An aspartate ringed by other aspartates marked the binding site on this target, a cytochrome c from Terriglobus albidus. It sat midway along an acidic stripe on one helix, beside a second helix of more mixed character.

Target sequence: MRRLLMLTLMATSTLGAAVTADRLTELRARMDALQDMRDDLRDALDTKDGAKTAALSGEIVRLLQQDQAVWKEQGFDDVLKINQGTIELAEKIGSQAKNGETQHALESYLALQKSCASCHDLHPEKRVH

Starting minibinder, 63 residues: VSRSETVDRVYALYSDVRRIIRRRRRALQEAGGGDEEALRRVDRLLAALEAFYDAFWEYRASQ

Predicted structure:
């Protein structure tokens, strides 16, 4: 009974669960890519590569905006607010890099790193990385 | 040290170590030439770091 119900429910919910699972899979892939990009961004800051810093900052903004759409859809207002603040920090890093403000860009990066950690601390059970 | 400061510190340390390991892994891959034992050792190191990070969050979620 229970195994048959789970199989039937999984088959009926598989179409809905596959759509949800696809969005979670995409979110996890973006979060993994964001982690890699933050690593590369720190390396670019450490070597004072302003062009690479600006390019990576722009890509981080793009991915976070895709995450923002998911958080709006799910109604997680606390995560949404943190994610918006993270976008603003990433934009600031890019602007500072373009203006040659390397030390200010590093300080903005450190704030961005704390912003990423804050979401994980609020929702450890939902952490993807 | 506050709870949020602890999270900030652990995340920063994890990120720095992960970045160092990834840099080494990338250098080994670019060198090529079948130094697969070194690559396996780096991958074990990365896996150990990720296991520590997962355990930290699991512990924290229980608090």
């Amino acid at each position: 009974m229970r195994r048959l119900l789970m199989l039937t429910l999984m088959a009926t919910s598989t179409l809905g669960a596959a759509v949800t699972a696809d969005r979670l899979t995409e979110l996890r892939a973006r979060m993994d890519a964001l982690q890699d990009m933050r690593d590369d961004l720190r390396d670019a800051l450490d070597t004072k590569d302003g062009a690479k810093t600006a390019a990576l900052s722009g890509e981080i903004v793009r991915l976070l905006q895709q995450d923002q759409a998911v958080w709006k859809e799910q109604g997680f207002d606390d995560v949404l607010k943190i994610n918006q603040g993270t976008i603003e920090l990433a934009e600031k890093i890019g602007s500072q890099a373009k203006n040659g403000e390397t030390q200010h860009a590093l300080e903005s990066y450190l704030a961005l790193q704390k912003s990423c950690a804050s979401c994980h601390d609020l929702h450890p059970e939902k952490r993807v990385h | 040290v506050s709870r949020s400061e602890t999270v900030d510190r652990v995340y920063a340390l994890y990120s720095d170590v992960r970045r160092i390991i990834r840099r080494r892994r990338r250098a080994l891959q670019e060198a090529g030439g079948g130094d697969e034992e070194a690559l396996r050792r780096v991958d074990r190191l990365l896996a150990a770091l990720e296991a520590f990070y997962d355990a930290f969050w699991e512990y924290r979620a229980s608090q």

That aspartate was the target's Asp39, flanked by Asp36, Asp40, Asp43 and Asp46. The binder's first helix faced them with a row of arginines, while its second helix met the target around His120 and Asp121. All structures and binding effects described here were computed, and none is an experimental finding. Each design was made from the template, meaning the best design so far, and compared with it.

## Design 1

The first helix received arginine in place of Ser4, leucine in place of Arg18 and glutamate in place of Arg26. Ser4 had grazed the target's Asp121, Arg18 had formed salt bridges with its Asp36 and Asp39, and Arg26 with its Asp40. The swaps were predicted to destabilize the complex greatly. No reliable pose emerged, but losing two positive charges and adding a negative one probably suited the acidic stripe poorly.

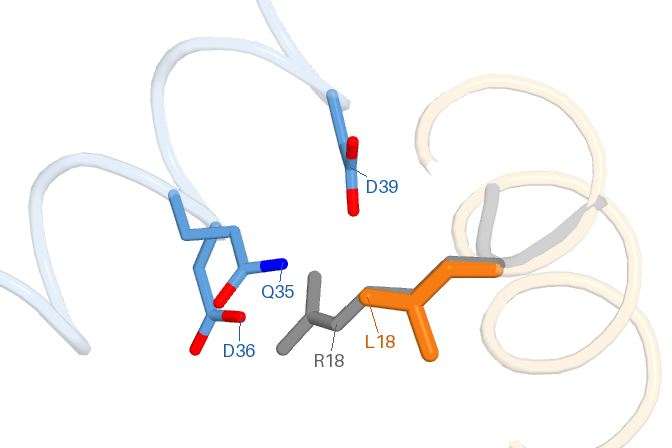
Leucine in place of Arg18, overlaid on the template's pose near target Gln35, Asp36 and Asp39, with the old side chain gray, the new orange and target residues blue. The close-ups each come from a single predicted structure, whose polar contacts are dashed; a bond that most other predictions lack is treated as absent in the text.

## Design 2

Lysine in place of Arg23 and glutamate in place of Arg60 altered the salt-bridge partners of the target's Asp43 and Asp121, respectively. The pair made predicted binding worse. The binder could not be placed with certainty, though repulsion between its new glutamate and target Asp121 was a plausible cause.

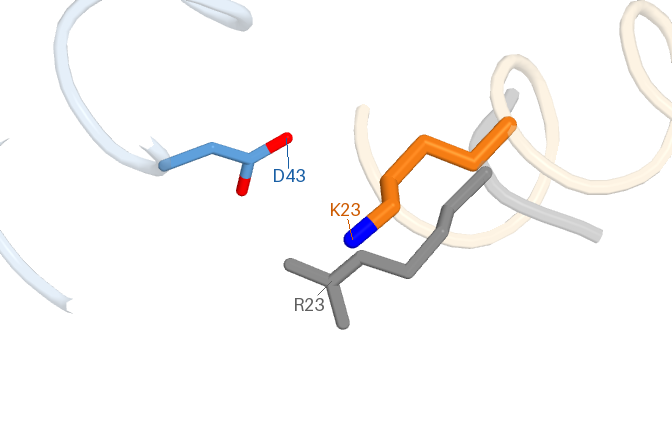
Lysine in place of Arg23, with target Asp43.

## Design 3

Asparagine went in place of Arg22, which had bridged the target's Asp36, Asp39 and Asp40 at once. With this swap, the modelled complex was weaker. Asn22 only brushed target Asp39, presumably because a short, neutral amide could neither span three carboxylates nor offset their charge.

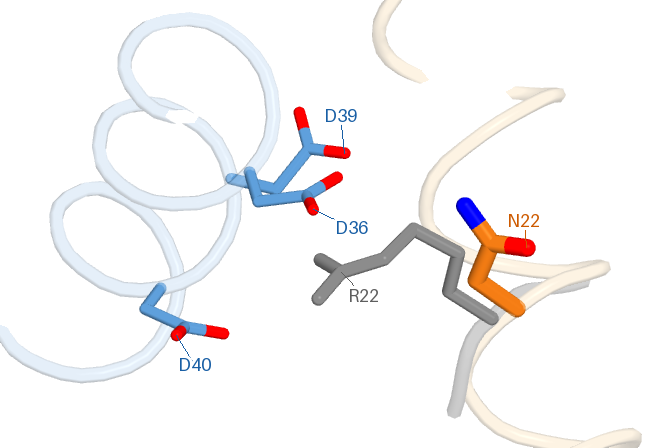
Asparagine in place of Arg22, with target Asp36, Asp39 and Asp40.

## Design 4

Histidine in place of Arg18 came with serine in place of Tyr53, on the second helix. Besides its salt bridges, Arg18 had rested against target Gln35, while Tyr53 had skimmed target His120 and Arg127. The computed effect was to destabilize the complex. The pose was uncertain, but histidine, short and mostly uncharged, seemed unlikely to preserve both bridges.

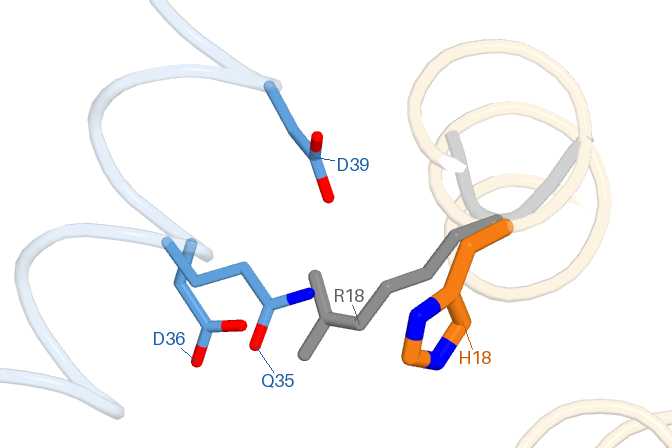
Histidine in place of Arg18, overlaid on the template's pose near target Gln35, Asp36 and Asp39.

## Design 5

The binder took alanine in place of Ser15, glutamine in place of Arg18 and alanine in place of Arg23. Ser15 had lightly touched target Asp39 and Gln113, and the arginines had between them bridged target Asp36, Asp39 and Asp43. These swaps were predicted to make it bind far worse. No dependable structure resulted, and the likeliest explanation was the loss of charge facing the stripe.

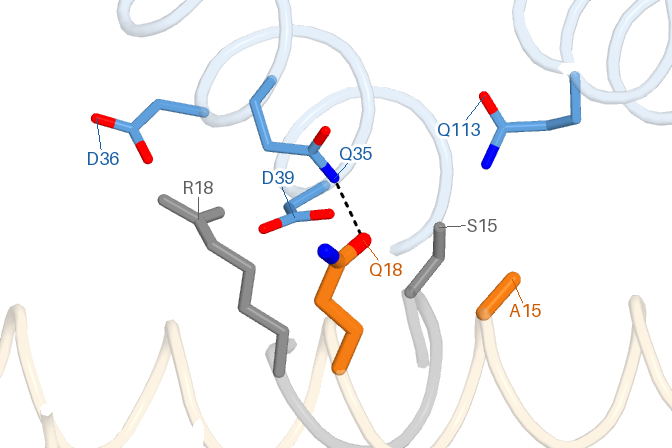
Glutamine in place of Arg18 and alanine in place of Ser15, with target Gln35, Asp36, Asp39 and Gln113.

## Design 6

Lysine in place of Tyr11 accompanied leucine in place of the lightly engaged Tyr53. Tyr11 had hydrogen-bonded to the target's Arg38 and lain against its Gln113, Cys116 and Ala117. When both swaps were introduced, the predicted complex was much weaker. Its geometry was unresolved, but lysine probably lost the ring's packing and brought a like charge toward target Arg38.

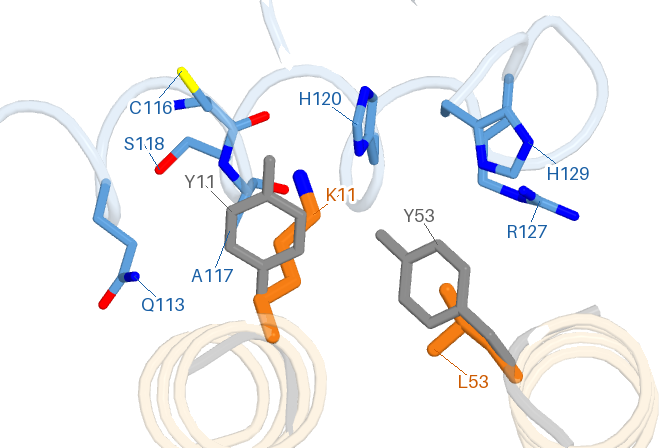
Lysine in place of Tyr11 and leucine in place of Tyr53, overlaid on the template's pose near target residues including Gln113, Cys116, Ala117 and His120.

## Design 7

Lysine went in place of Ser4, which had made only glancing contact with target Asp121. The swap stabilized the modelled complex, and this design replaced the starting one as the template. Lys4 hydrogen-bonded to target Ser118, probably thanks to its longer reach. Elsewhere, binder Tyr53 gained a hydrogen bond to target His120, and binder Ala61 settled against target Glu125.

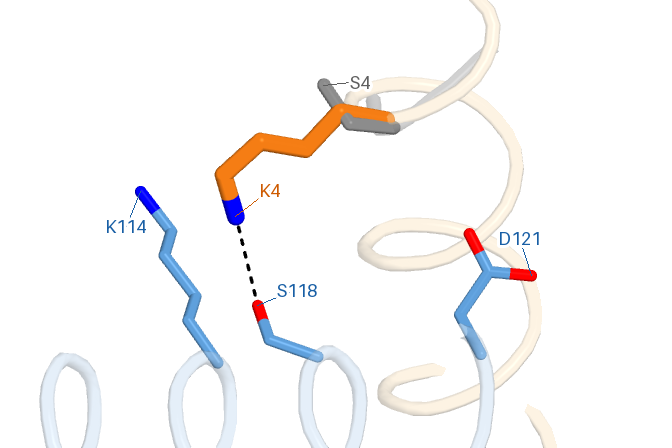
Lysine in place of Ser4, with target Lys114, Ser118 and Asp121.

## Design 8

Histidine in place of Arg18 was paired with isoleucine in place of Arg60. The first arginine had bridged target Asp36 and Asp39, the second target Asp121. The swaps made expected binding far worse. No pose could be trusted, though removing a charged anchor from each binder helix may have been responsible.

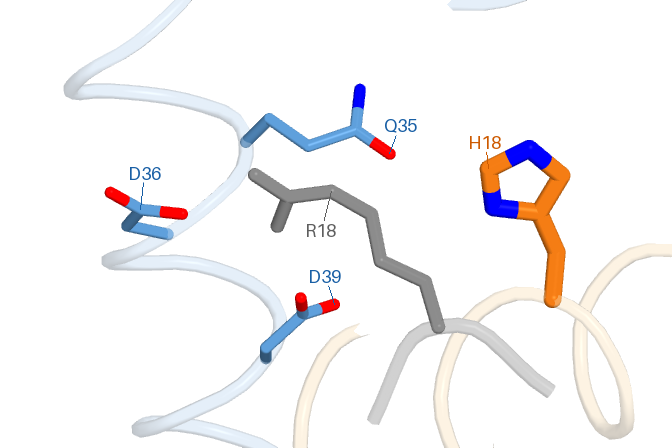
Histidine in place of Arg18, with target Gln35, Asp36 and Asp39.

## Design 9

This design had leucine in place of Thr6, glutamine in place of Arg23 and phenylalanine in place of Leu46. Only Arg23 had held a steady contact, its salt bridge to target Asp43. With all three introduced, the predicted complex was tighter, and they were carried forward. Gln23 hydrogen-bonded to the same aspartate, Leu6 and Phe46 made no lasting target contact, and Lys4 lost its bond to target Ser118. These contacts did not explain the gain.

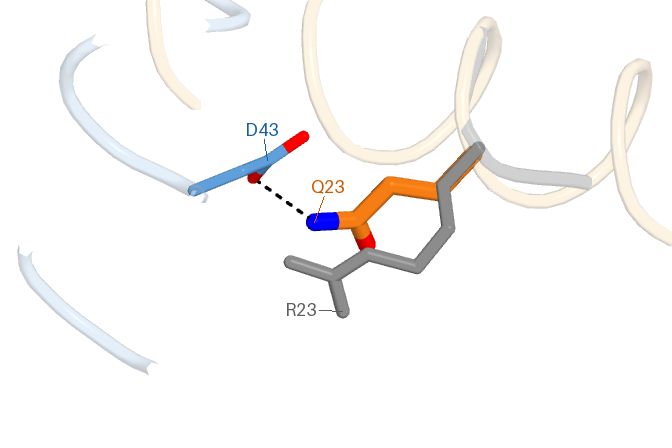
Glutamine in place of Arg23, with target Asp43.

## Design 10

Isoleucine in place of Arg18 and histidine in place of Arg22 changed both residues that had bridged target Asp36 and Asp39. The swaps strongly destabilized the computed complex. The binder found no convincing position, probably because the heart of the acidic stripe had lost its countercharges.

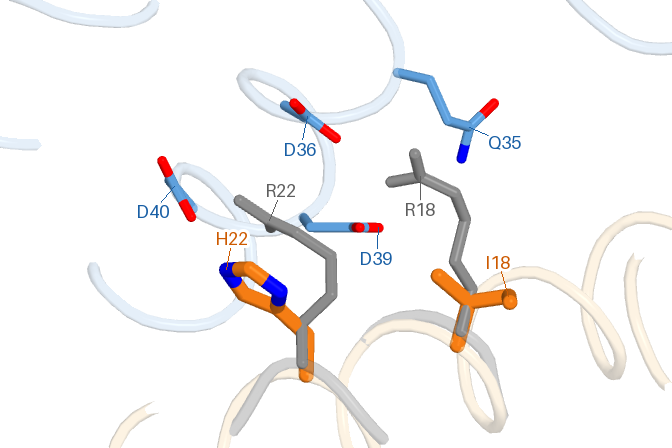
Isoleucine in place of Arg18 and histidine in place of Arg22, overlaid on the template's pose near target Gln35, Asp36, Asp39 and Asp40.

## Design 11

The binder received isoleucine in place of Leu6, leucine in place of Ile20 and isoleucine in place of Arg60. Of these, only Arg60 had steadily engaged the target, bridging its Asp121 and leaning on its Pro124. The swaps made predicted binding worse. Ile60 scarcely reached target Asp121 and the other two stayed out of steady contact, pointing to the lost salt bridge as the likely cause.

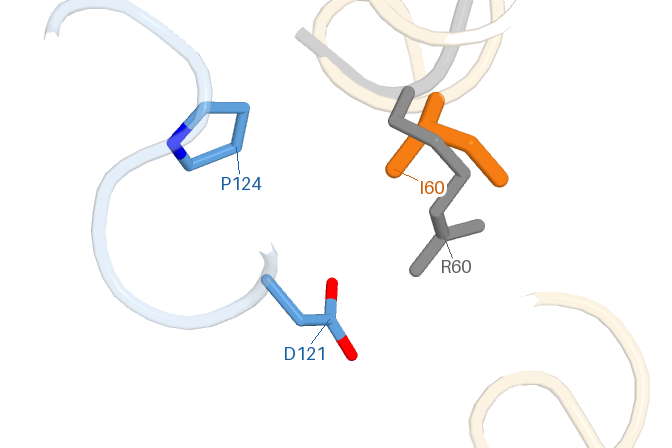
Isoleucine in place of Arg60, with target Asp121 and Pro124.

## Design 12

The first helix took tryptophan in place of Tyr14, phenylalanine in place of Arg19 and tyrosine in place of Gln23. Tyr14 had grazed target Gln35, Arg19 had bridged target Asp43 and Asp46, and Gln23 had hydrogen-bonded to the same Asp43. With these swaps, the modelled complex was far weaker. The pose was unclear, but bulky rings were probably poor partners for the carboxylates.

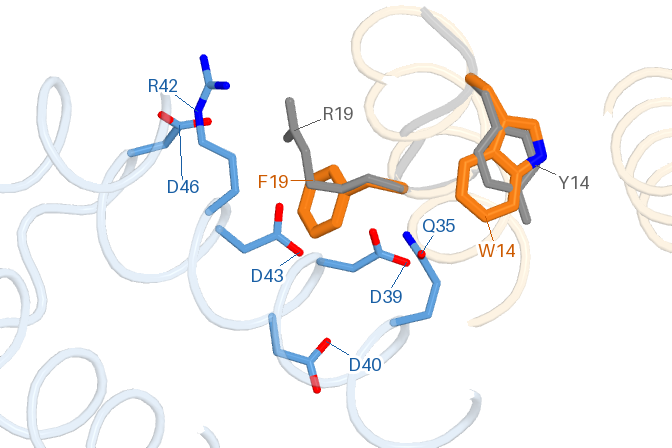
Phenylalanine in place of Arg19 and tryptophan in place of Tyr14, overlaid on the template's pose near target residues including Gln35, Arg42, Asp43 and Asp46.

## Design 13

Phenylalanine in place of Tyr11 joined histidine in place of Arg18 and arginine in place of Gln23. Tyr11 had hydrogen-bonded to target Gln35 and Arg38, while the other two had engaged the stripe. Together they were predicted to destabilize the complex severely. The pose shifted, with Phe11 lying against target Leu110, Gln113, Lys114 and Ala117. Arg23 bridged target Asp43, but His18 merely brushed target His129, and binder Arg3 and Val7 let go of target Asp121. Losing both the tyrosine hydroxyl and the Arg18 bridges may have let the helix slide.

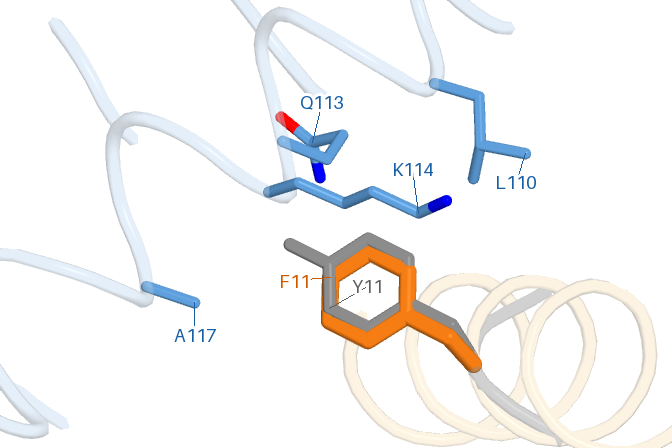
Phenylalanine in place of Tyr11, with the template overlaid on the new pose near target Leu110, Gln113, Lys114 and Ala117.

## Design 14

Tyrosine went in place of Arg19 and histidine in place of Arg22, two residues that had together bridged all five aspartates from target Asp36 to Asp46. The swaps made computed binding much worse. Tyr19 kept the old packing and hydrogen-bonded to target Asp46, and His22 bonded to target Asp40. Neutral hydrogen bonds apparently could not replace this network of salt bridges.

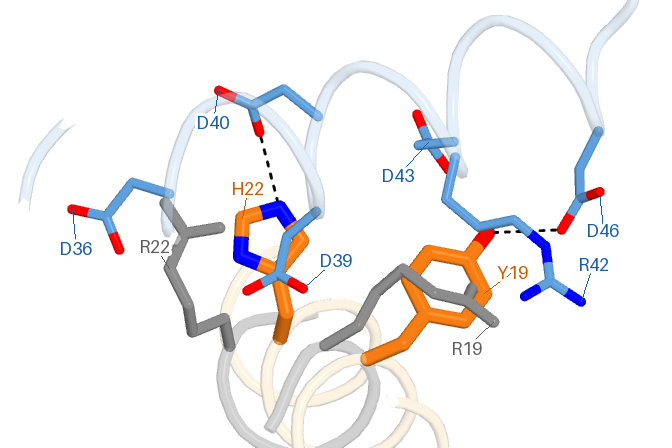
Tyrosine in place of Arg19 and histidine in place of Arg22, with target Asp36, Asp39, Asp40, Arg42, Asp43 and Asp46.

## Design 15

Threonine in place of Val10 and asparagine in place of Leu49 changed one residue on each helix, neither in steady contact with the target. When they were introduced, the predicted complex was tighter, and this became the template. Neither new residue engaged the target, but the second helix traded contacts. Trp57 left target Arg127 and met target Ala117, Glu58 bridged target Lys126, and Ala61 exchanged target Pro124 and Glu125 for a backbone hydrogen bond with target His123. The benefit was presumably indirect, perhaps through altered packing between the binder's helices.

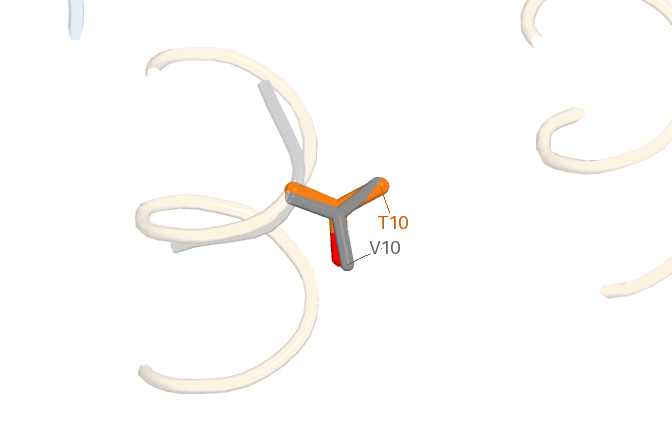
Threonine in place of Val10, with no target residue near enough to draw.

## Design 16

Lysine went in place of Arg22, which had bridged the target's Asp36, Asp39 and Asp40 and hydrogen-bonded to the Asp36 backbone. The swap greatly destabilized the modelled complex. Lys22 kept only the first two bridges, and the second helix lost its newly gained contacts. Charge alone seemed insufficient, probably because arginine's broad guanidinium group can serve more partners than lysine's single amine.

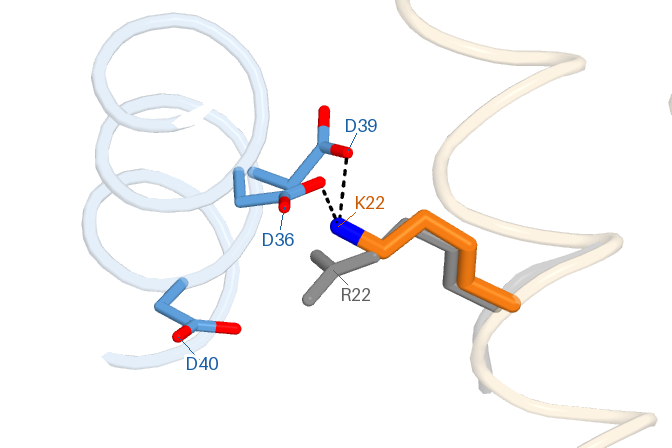
Lysine in place of Arg22, with target Asp36, Asp39 and Asp40.

## What the target wanted

Design 15 was the best overall and was predicted to bind far better than the start. It carried the new residues Lys4, Leu6, Thr10, Gln23, Phe46 and Asn49.

Final sequence: VSRKELVDRTYALYSDVRRIIRQRRRALQEAGGGDEEALRRVDRLFAANEAFYDAFWEYRASQ

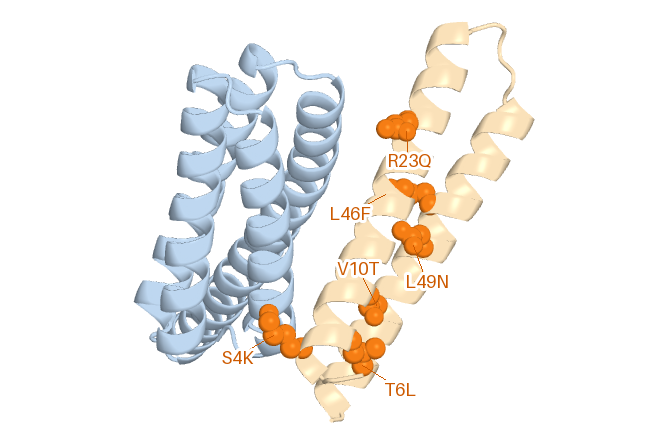
The final complex, with the target pale blue, the binder pale orange and side chains that differ from the start as orange spheres.

The predictions favored arginines at binder positions 18, 19, 22 and 26, facing the acidic stripe. The case was clearest for Arg22, where even lysine fell short; the others were changed only alongside further swaps. At position 23, a hydrogen-bonding glutamine was acceptable.

Beside the stripe, the favored binder used Tyr11 to span both target helices, with its ring against Cys116 and Ala117 and hydrogen bonds to Gln35 and Arg38. Binder Tyr53 and Trp57 engaged target His120, Arg60 paired with target Asp121, and Glu58 with target Lys126. Lysine was preferred to serine at position 4, although its hydrogen bond did not persist, and swaps outside the interface could also help. The predictions disfavored designs that traded the central arginines or Arg60 for neutral or acidic side chains, or that gave up Tyr11.